A proline set between two cysteines marks this site on diphthamide biosynthesis protein 3 from Cellia, and the starting nanobody meets it with aromatic side chains.

Target sequence: MSVYHDEVEIEDFEYDEEEEMYYYPCPCGDRFQISREELIAGEEVATCPSCSLIVKVIYDPEAFAAEQDETEAVAGKATDQLEKN

Starting nanobody: QWQLVESGGGLVQAGGSLRLSCTASGFTISNYHTGWYRQTAGNEREWVAFIYSDGSTHYADSVKGRFTISRDNAKNTVYLQMNSLKPEDTAVYYCATLGSGSTAEDGYWGQGTPVTVSS

In silico complex, binder last:
């Protein structure tokens, strides 16, 4: 089992909307990364493409996935609300 | 003008100590993540110590217990206190600052300060 370099709250990652990827700085000079899809699937290991360090991502997978659905539902709900009234 | 300037390098005998400084001007160093890196001729640069903007610190295994990274926000400076130096620590030491979503390639680097540890 690998030893985590750090345990980092998902809120401290930077999100790239184009890549749908969360990034956090790695001491090696690259970045730890974990995708939005991986987080929705419950993955909690962010990896660096340039070195063997890993970070544990602190988040609640069920709450994270629900917030993604809620964001989509709110957008659809706003459209439905215009139609409802 | 944005600058990072390393200082404090030199020649020291094994078992000795040095303190390296990385002073920023033109920007606030505590808004960034800062690392110390070292490089010997013909080898890739390796990270040594790292301090995130929130103040958390991390060290490469080869220096844990001997080196300490710290930051003085009033002086806009990051330090590397190097104790119990070994000949294997001989290298050019660089500091670099990184934004939260950046890599070192996009970061800002100092010029390097050479350290020689004689046996």
């Amino acid at each position: 089992m690998s030893v985590y370099h750090d345990e980092v709250e998902i809120e401290d990652f930077e999100y790239d909307e184009e890549e749908e990827m969360y990034y956090y700085p790695c001491p090696c000079g690259d970045r730890f990364q974990i995708s939005r899809e991986e987080l929705i699937a419950g993955e909690e290991v962010a990896t660096c493409p340039s070195c063997s360090l890993i970070v544990k991502v602190i988040y609640d997978p069920e709450a994270f996935a629900a917030e993604q659905d809620e964001t989509e539902a709110v957008a659809g709900k706003a459209t439905d609300q215009l139609e409802k009234n | 003008q944005w600058q990072l300037v390393e200082s404090g390098g030199g020649l020291v005998q094994a078992g000795g100590s040095l303190r390296l400084s990385c002073t920023a001007s033109g920007f606030t160093i505590s808004n960034y993540h800062t690392g110390w890196y070292r490089q010997t001729a013909g080898n890739e640069r390796e990270w040594v110590a790292f301090i995130y903007s929130d103040g958390s610190t991390h060290y490469a295994d080869s220096v844990k217990g001997r080196f300490t990274i710290s930051r003085d926000n009033a002086k806009n400076t990051v330090y590397l206190q190097m104790n119990s130096l070994k000949p294997e620590d001989t290298a050019v030491y660089y500091c670099a600052t990184l934004g939260s979503g950046s890599t070192a390639e996009d970061g800002y680097w100092g010029q390097g300060t050479p350290v020689t540890v004689s046996s």

That proline is target P27: binder W47 and F50 rest against it, while binder Y37 hydrogen-bonds to its backbone. Numbering is sequential along each chain and follows no antibody scheme. All structures and outcomes here are computed, with no assay behind them. Each variant is compared with the parent, the best design so far.

## Variant 1: position 53

Problem: Is S to R at position 53 likely to harm binding?

Solution: No, it is predicted to be neutral. Neither side chain at this CDR2 position keeps hold of the target, and the parent stays.

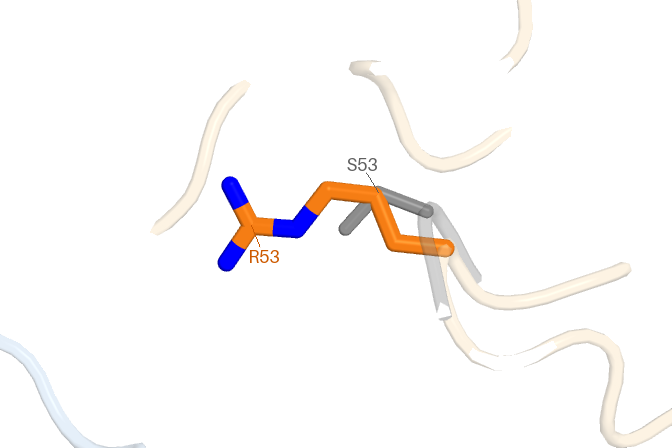
S to R at position 53, old side chain gray and new orange, with no target residue (blue in other close-ups) near enough to draw. Throughout, dashed lines are the polar contacts of just the one model drawn; only those that persist from model to model count as bonds in the text.

## Variant 2: positions 54 and 102

Problem: Do D to S at position 54 and S to E at position 102 together strengthen, weaken or preserve binding?

Solution: They strengthen it greatly, by this prediction, and both enter the parent. Position 54, in CDR2, has no lasting contact either way. In CDR3, S102 grazes target R31, and E102 grazes P25 too. Elsewhere, binder H33 gains packing against target Y24, binder Y52 against target H5, and binder S56 gains a hydrogen bond to target D6. This variant alone cannot divide the credit.

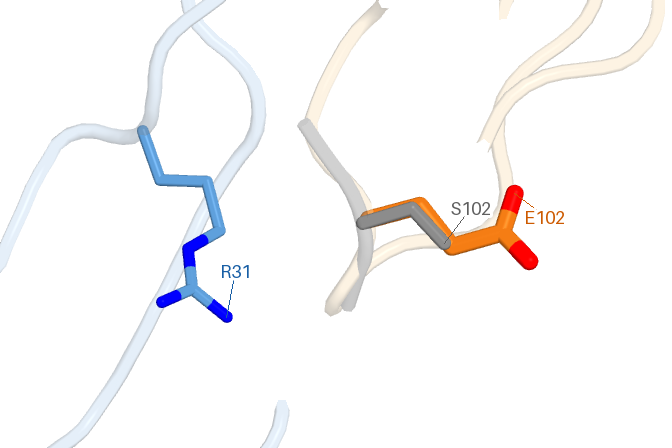
S to E at position 102, with target R31.

## Variant 3: position 102

Problem: Does E to S at position 102 leave binding unchanged?

Solution: Yes, predicted binding is about the same, and the parent keeps E102. Both residues brush target P25 and R31. This reversal points to S54 as the source of the earlier gain, perhaps because losing a negative charge suits an acidic target.

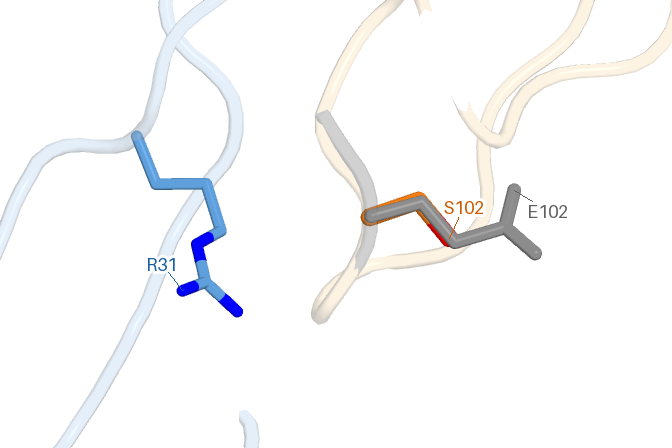
E to S at position 102, with target R31.

## Variant 4: position 103

Problem: Is T to S at position 103 bad news for binding?

Solution: Yes, predicted binding suffers badly. In CDR3, T103 rests against target R31. Serine contacts D30 as well, while binder H33 loses its packing on target Y24. Threonine's extra methyl group may help position the loop.

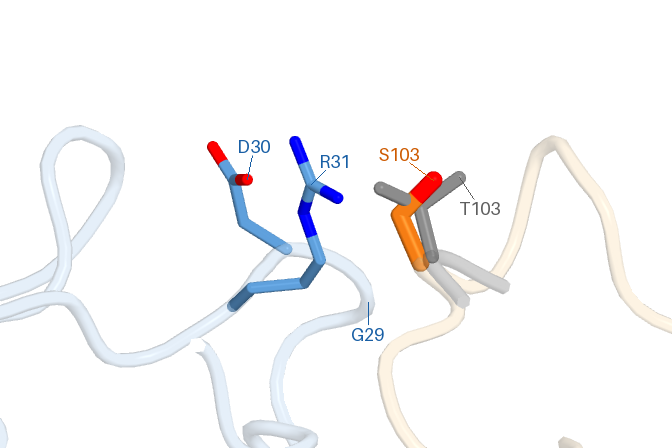
T to S at position 103, with target G29, D30 and R31.

## Variant 5: position 100

Problem: Is S to P at position 100 likely to be harmful?

Solution: Yes, it is predicted to weaken binding. In CDR3, S100 skims target D12, E14, Y23, Y24 and P25, whereas proline settles against E14. Losing the hydroxyl or constraining the backbone may outweigh that packing.

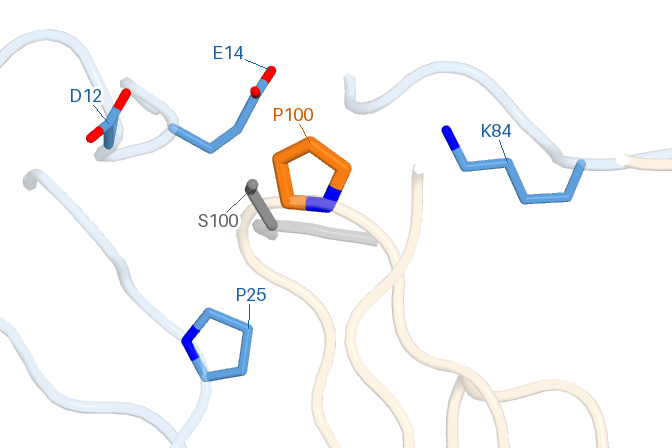
S to P at position 100, with target D12, E14, P25 and K84.

## Variant 6: position 56

Problem: What is your best estimate for S to F at position 56: stronger, weaker or similar binding?

Solution: Much weaker, by this prediction. In CDR2, S56 hydrogen-bonds to target D6. Phenylalanine cannot, and its oily ring probably suits a carboxylate poorly. The variant cannot be placed reliably on the target, so its contacts are unknown.

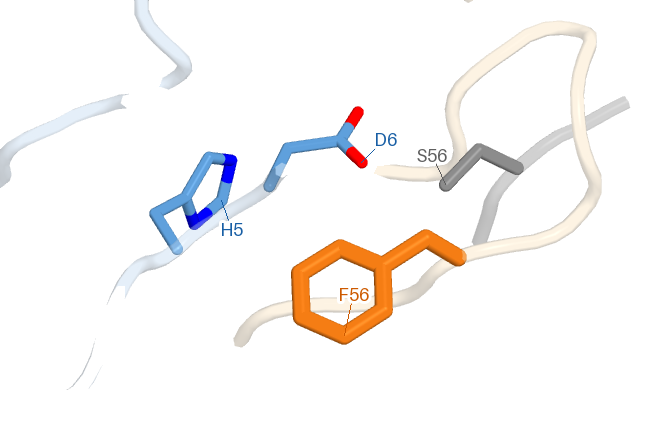
S to F at position 56, with target H5 and D6.

## Variant 7: positions 102 and 103

Problem: Do E to S at position 102 and T to S at position 103 leave binding unchanged?

Solution: No, computed binding falls sharply. Position 102 keeps its light contacts, while S103 again lies against target D30 and R31. The single substitutions in variants 3 and 4 implicate the loss of threonine.

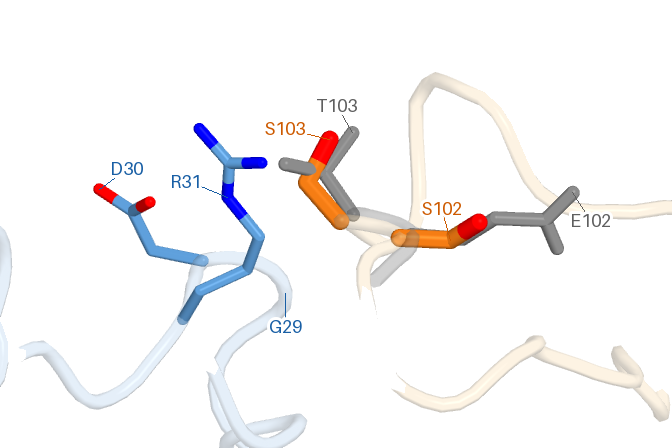
E to S at position 102 and T to S at position 103, with target G29, D30 and R31.

## Variant 8: position 100

Problem: Does S to M at position 100 spell trouble?

Solution: Yes, predicted binding suffers greatly. Serine lightly touches the target around D12 and P25, while methionine yields no dependable model of the complex. Its longer side chain may not fit.

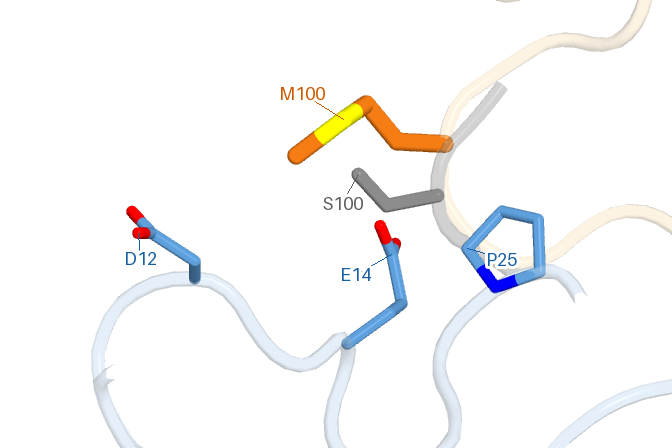
S to M at position 100, with target D12, E14 and P25.

## Variant 9: position 53

Problem: In the current parent, is S to R at position 53 likely to harm binding?

Solution: No, it is predicted to help, and R53 joins the parent. Serine has no stable contact, but arginine just reaches target D12, suggesting a charge attraction. The same substitution is neutral in variant 1, possibly because the binder's neighbouring D54 offsets its charge there.

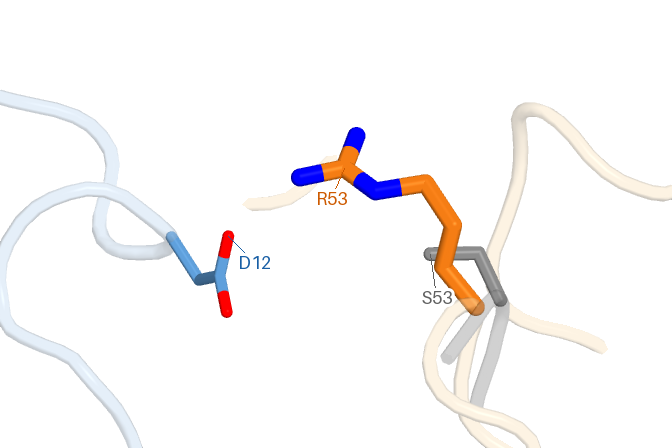
S to R at position 53, with target D12.

## Variant 10: position 57

Problem: Would you estimate that T to I at position 57 strengthens, weakens or preserves binding?

Solution: It strengthens it, as modelled, and I57 is carried forward. Neither residue at this CDR2 position consistently touches the target, so contacts do not explain the gain.

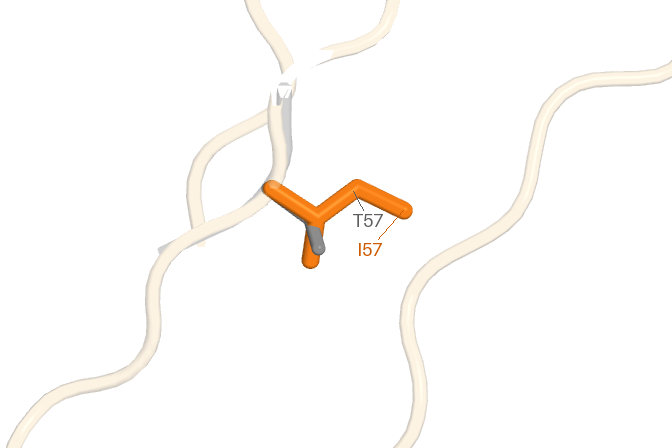
T to I at position 57, with no target residue near enough to draw.

## Variant 11: position 103

Problem: Does T to D at position 103 leave binding as it is?

Solution: No, predicted binding drops steeply. Aspartate keeps threonine's contact with target R31 but also presses its negative charge against target D30. Repulsion probably adds to the cost of losing threonine, despite new packing of binder Y37 against target P27.

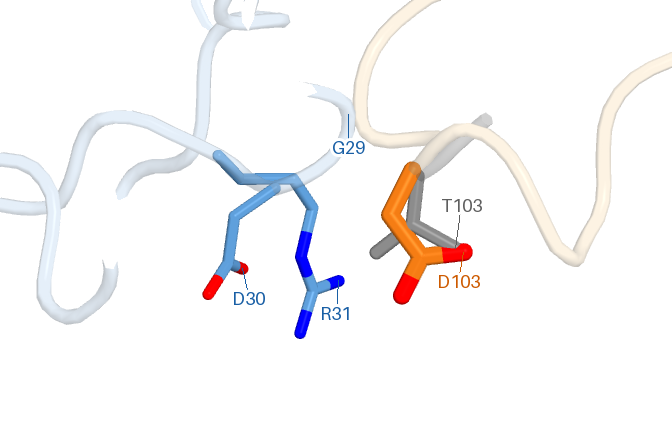
T to D at position 103, with target G29, D30 and R31.

## Variant 12: positions 50 and 100

Problem: Are F to Y at position 50 and S to Y at position 100 bad news?

Solution: Yes, binding is expected to suffer severely. In the parent, F50 of CDR2 lies against target P27, and S100 now hydrogen-bonds to the backbone of target D12. The variant has no trustworthy bound structure, and either substitution could be responsible.

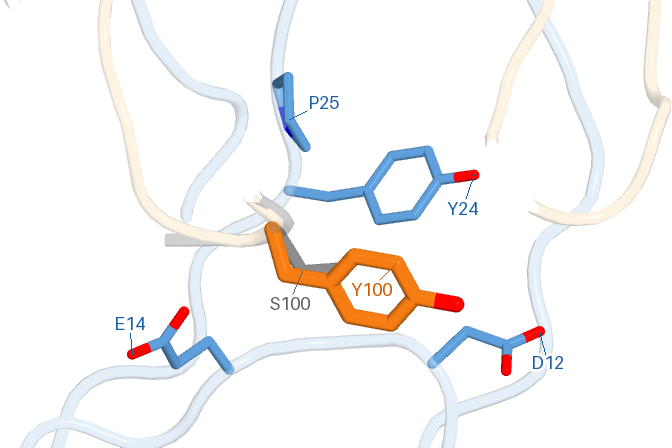
S to Y at position 100, with target D12, E14, Y24 and P25.

## Variant 13: positions 56 and 104

Problem: Are S to N at position 56 and A to T at position 104 likely to be harmful?

Solution: Yes, the predicted harm is large. Yet N56 preserves the hydrogen bond to target D6, and T104, in CDR3, preserves alanine's packing and backbone hydrogen bond with target G29. Binder T103 gains contact with target D30, hinting at a shifted loop, but the contacts neither clearly explain the loss nor single out a substitution.

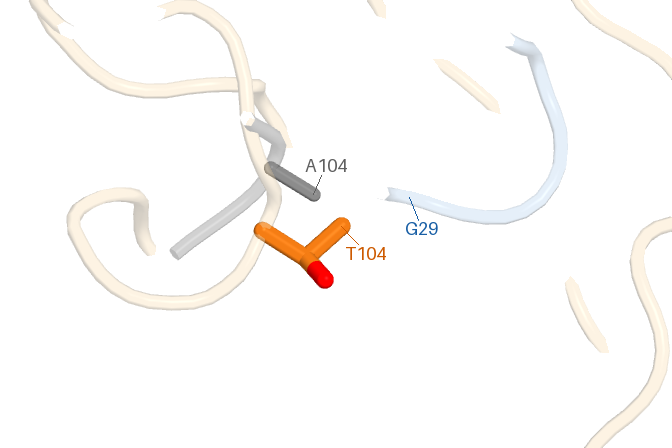
A to T at position 104, with target G29.

## Variant 14: position 100

Problem: At your best guess, does S to F at position 100 strengthen, weaken or preserve binding?

Solution: It weakens it greatly, by this prediction. The hydrogen bond to target D12's backbone gives way to glancing contacts with D12, E14 and P25. Binder Y52 also loses its packing against target P25, so the ring may disturb the neighbouring interface.

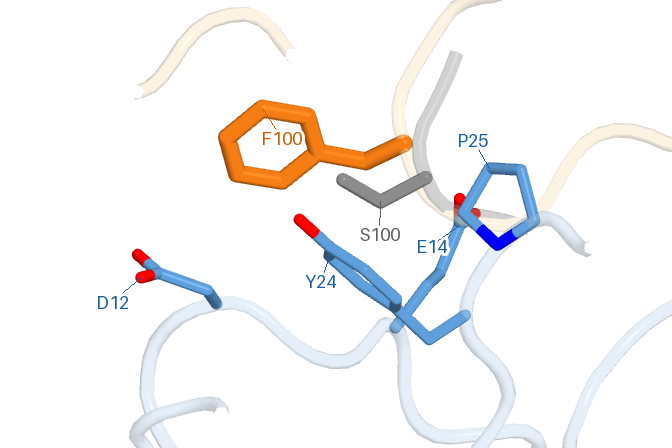
S to F at position 100, with target D12, E14, Y24 and P25.

## Variant 15: positions 100 and 103

Problem: Is binding unchanged by S to D at position 100 with T to N at position 103?

Solution: No, modelled binding goes far down. Binder D100 loses serine's hydrogen bond and brings negative charge near target D12 and E14. Binder N103 contacts target D30 as well as R31. Either change could plausibly hurt.

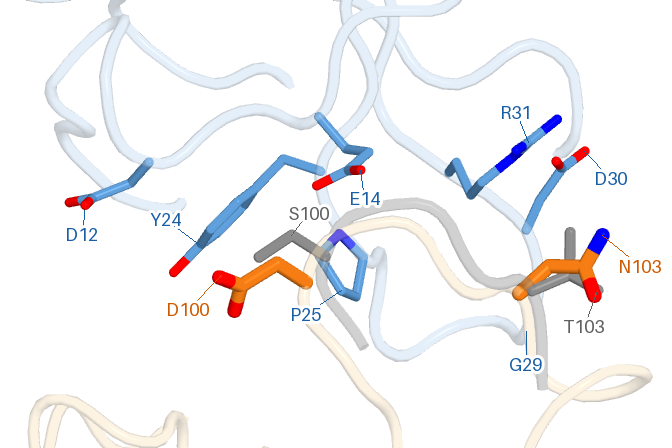
S to D at position 100 and T to N at position 103, with target residues including D12, E14, D30 and R31.

## Variant 16: position 100

Problem: Is S to H at position 100 bad news for binding?

Solution: Yes, predicted binding suffers heavily. Histidine keeps the hydrogen bond to target D12's backbone, but binder Y52 again loses its packing on target P25. The bond alone appears insufficient when the side chain is bulky.

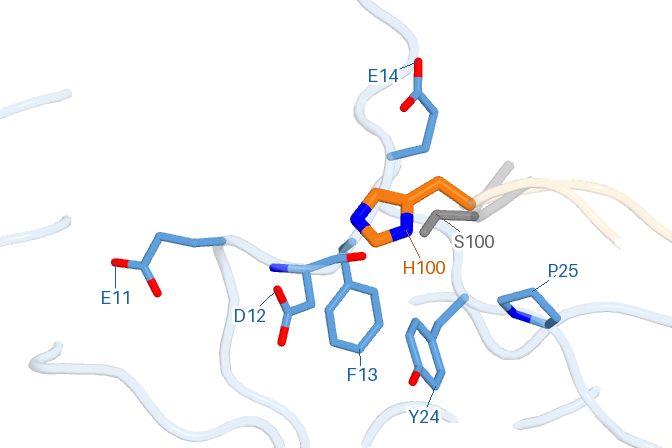
S to H at position 100, with target residues including D12, E14, Y24 and P25.

## What this target wants

The best design is variant 10, predicted to bind far better than the start. It carries S to R at position 53, D to S at position 54, T to I at position 57 and S to E at position 102.

Final sequence: QWQLVESGGGLVQAGGSLRLSCTASGFTISNYHTGWYRQTAGNEREWVAFIYRSGSIHYADSVKGRFTISRDNAKNTVYLQMNSLKPEDTAVYYCATLGSGETAEDGYWGQGTPVTVSS

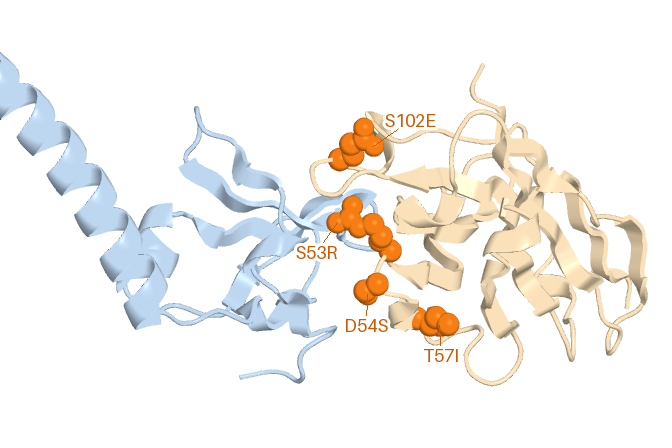
The final complex, target pale blue and binder pale orange, with side chains that differ from the start as orange spheres.

The predictions favor an aromatic binder face: H33, Y37, W47, F50 and Y52 cover target Y24, P25, P27 and C28, though none is varied alone. Binder Y52 also hydrogen-bonds to target H5, and binder S56 and H58 to target D6. The backbones of binder G101 and A104 hold target R31 and G29, respectively.

In CDR3, they favor a small, polar serine at 100 and a branched, neutral threonine at 103, while 102 accepts serine or glutamate. In CDR2, they favor serine over aspartate at 54 and, with that in place, arginine at 53, consistent with an acidic target. Isoleucine at 57 helps for reasons unseen.

They argue against bulk or proline at 100, serine or aspartate at 103, and phenylalanine at 56. The predicted gains come from positions that scarcely touch the target, with the closely engaged residues left intact.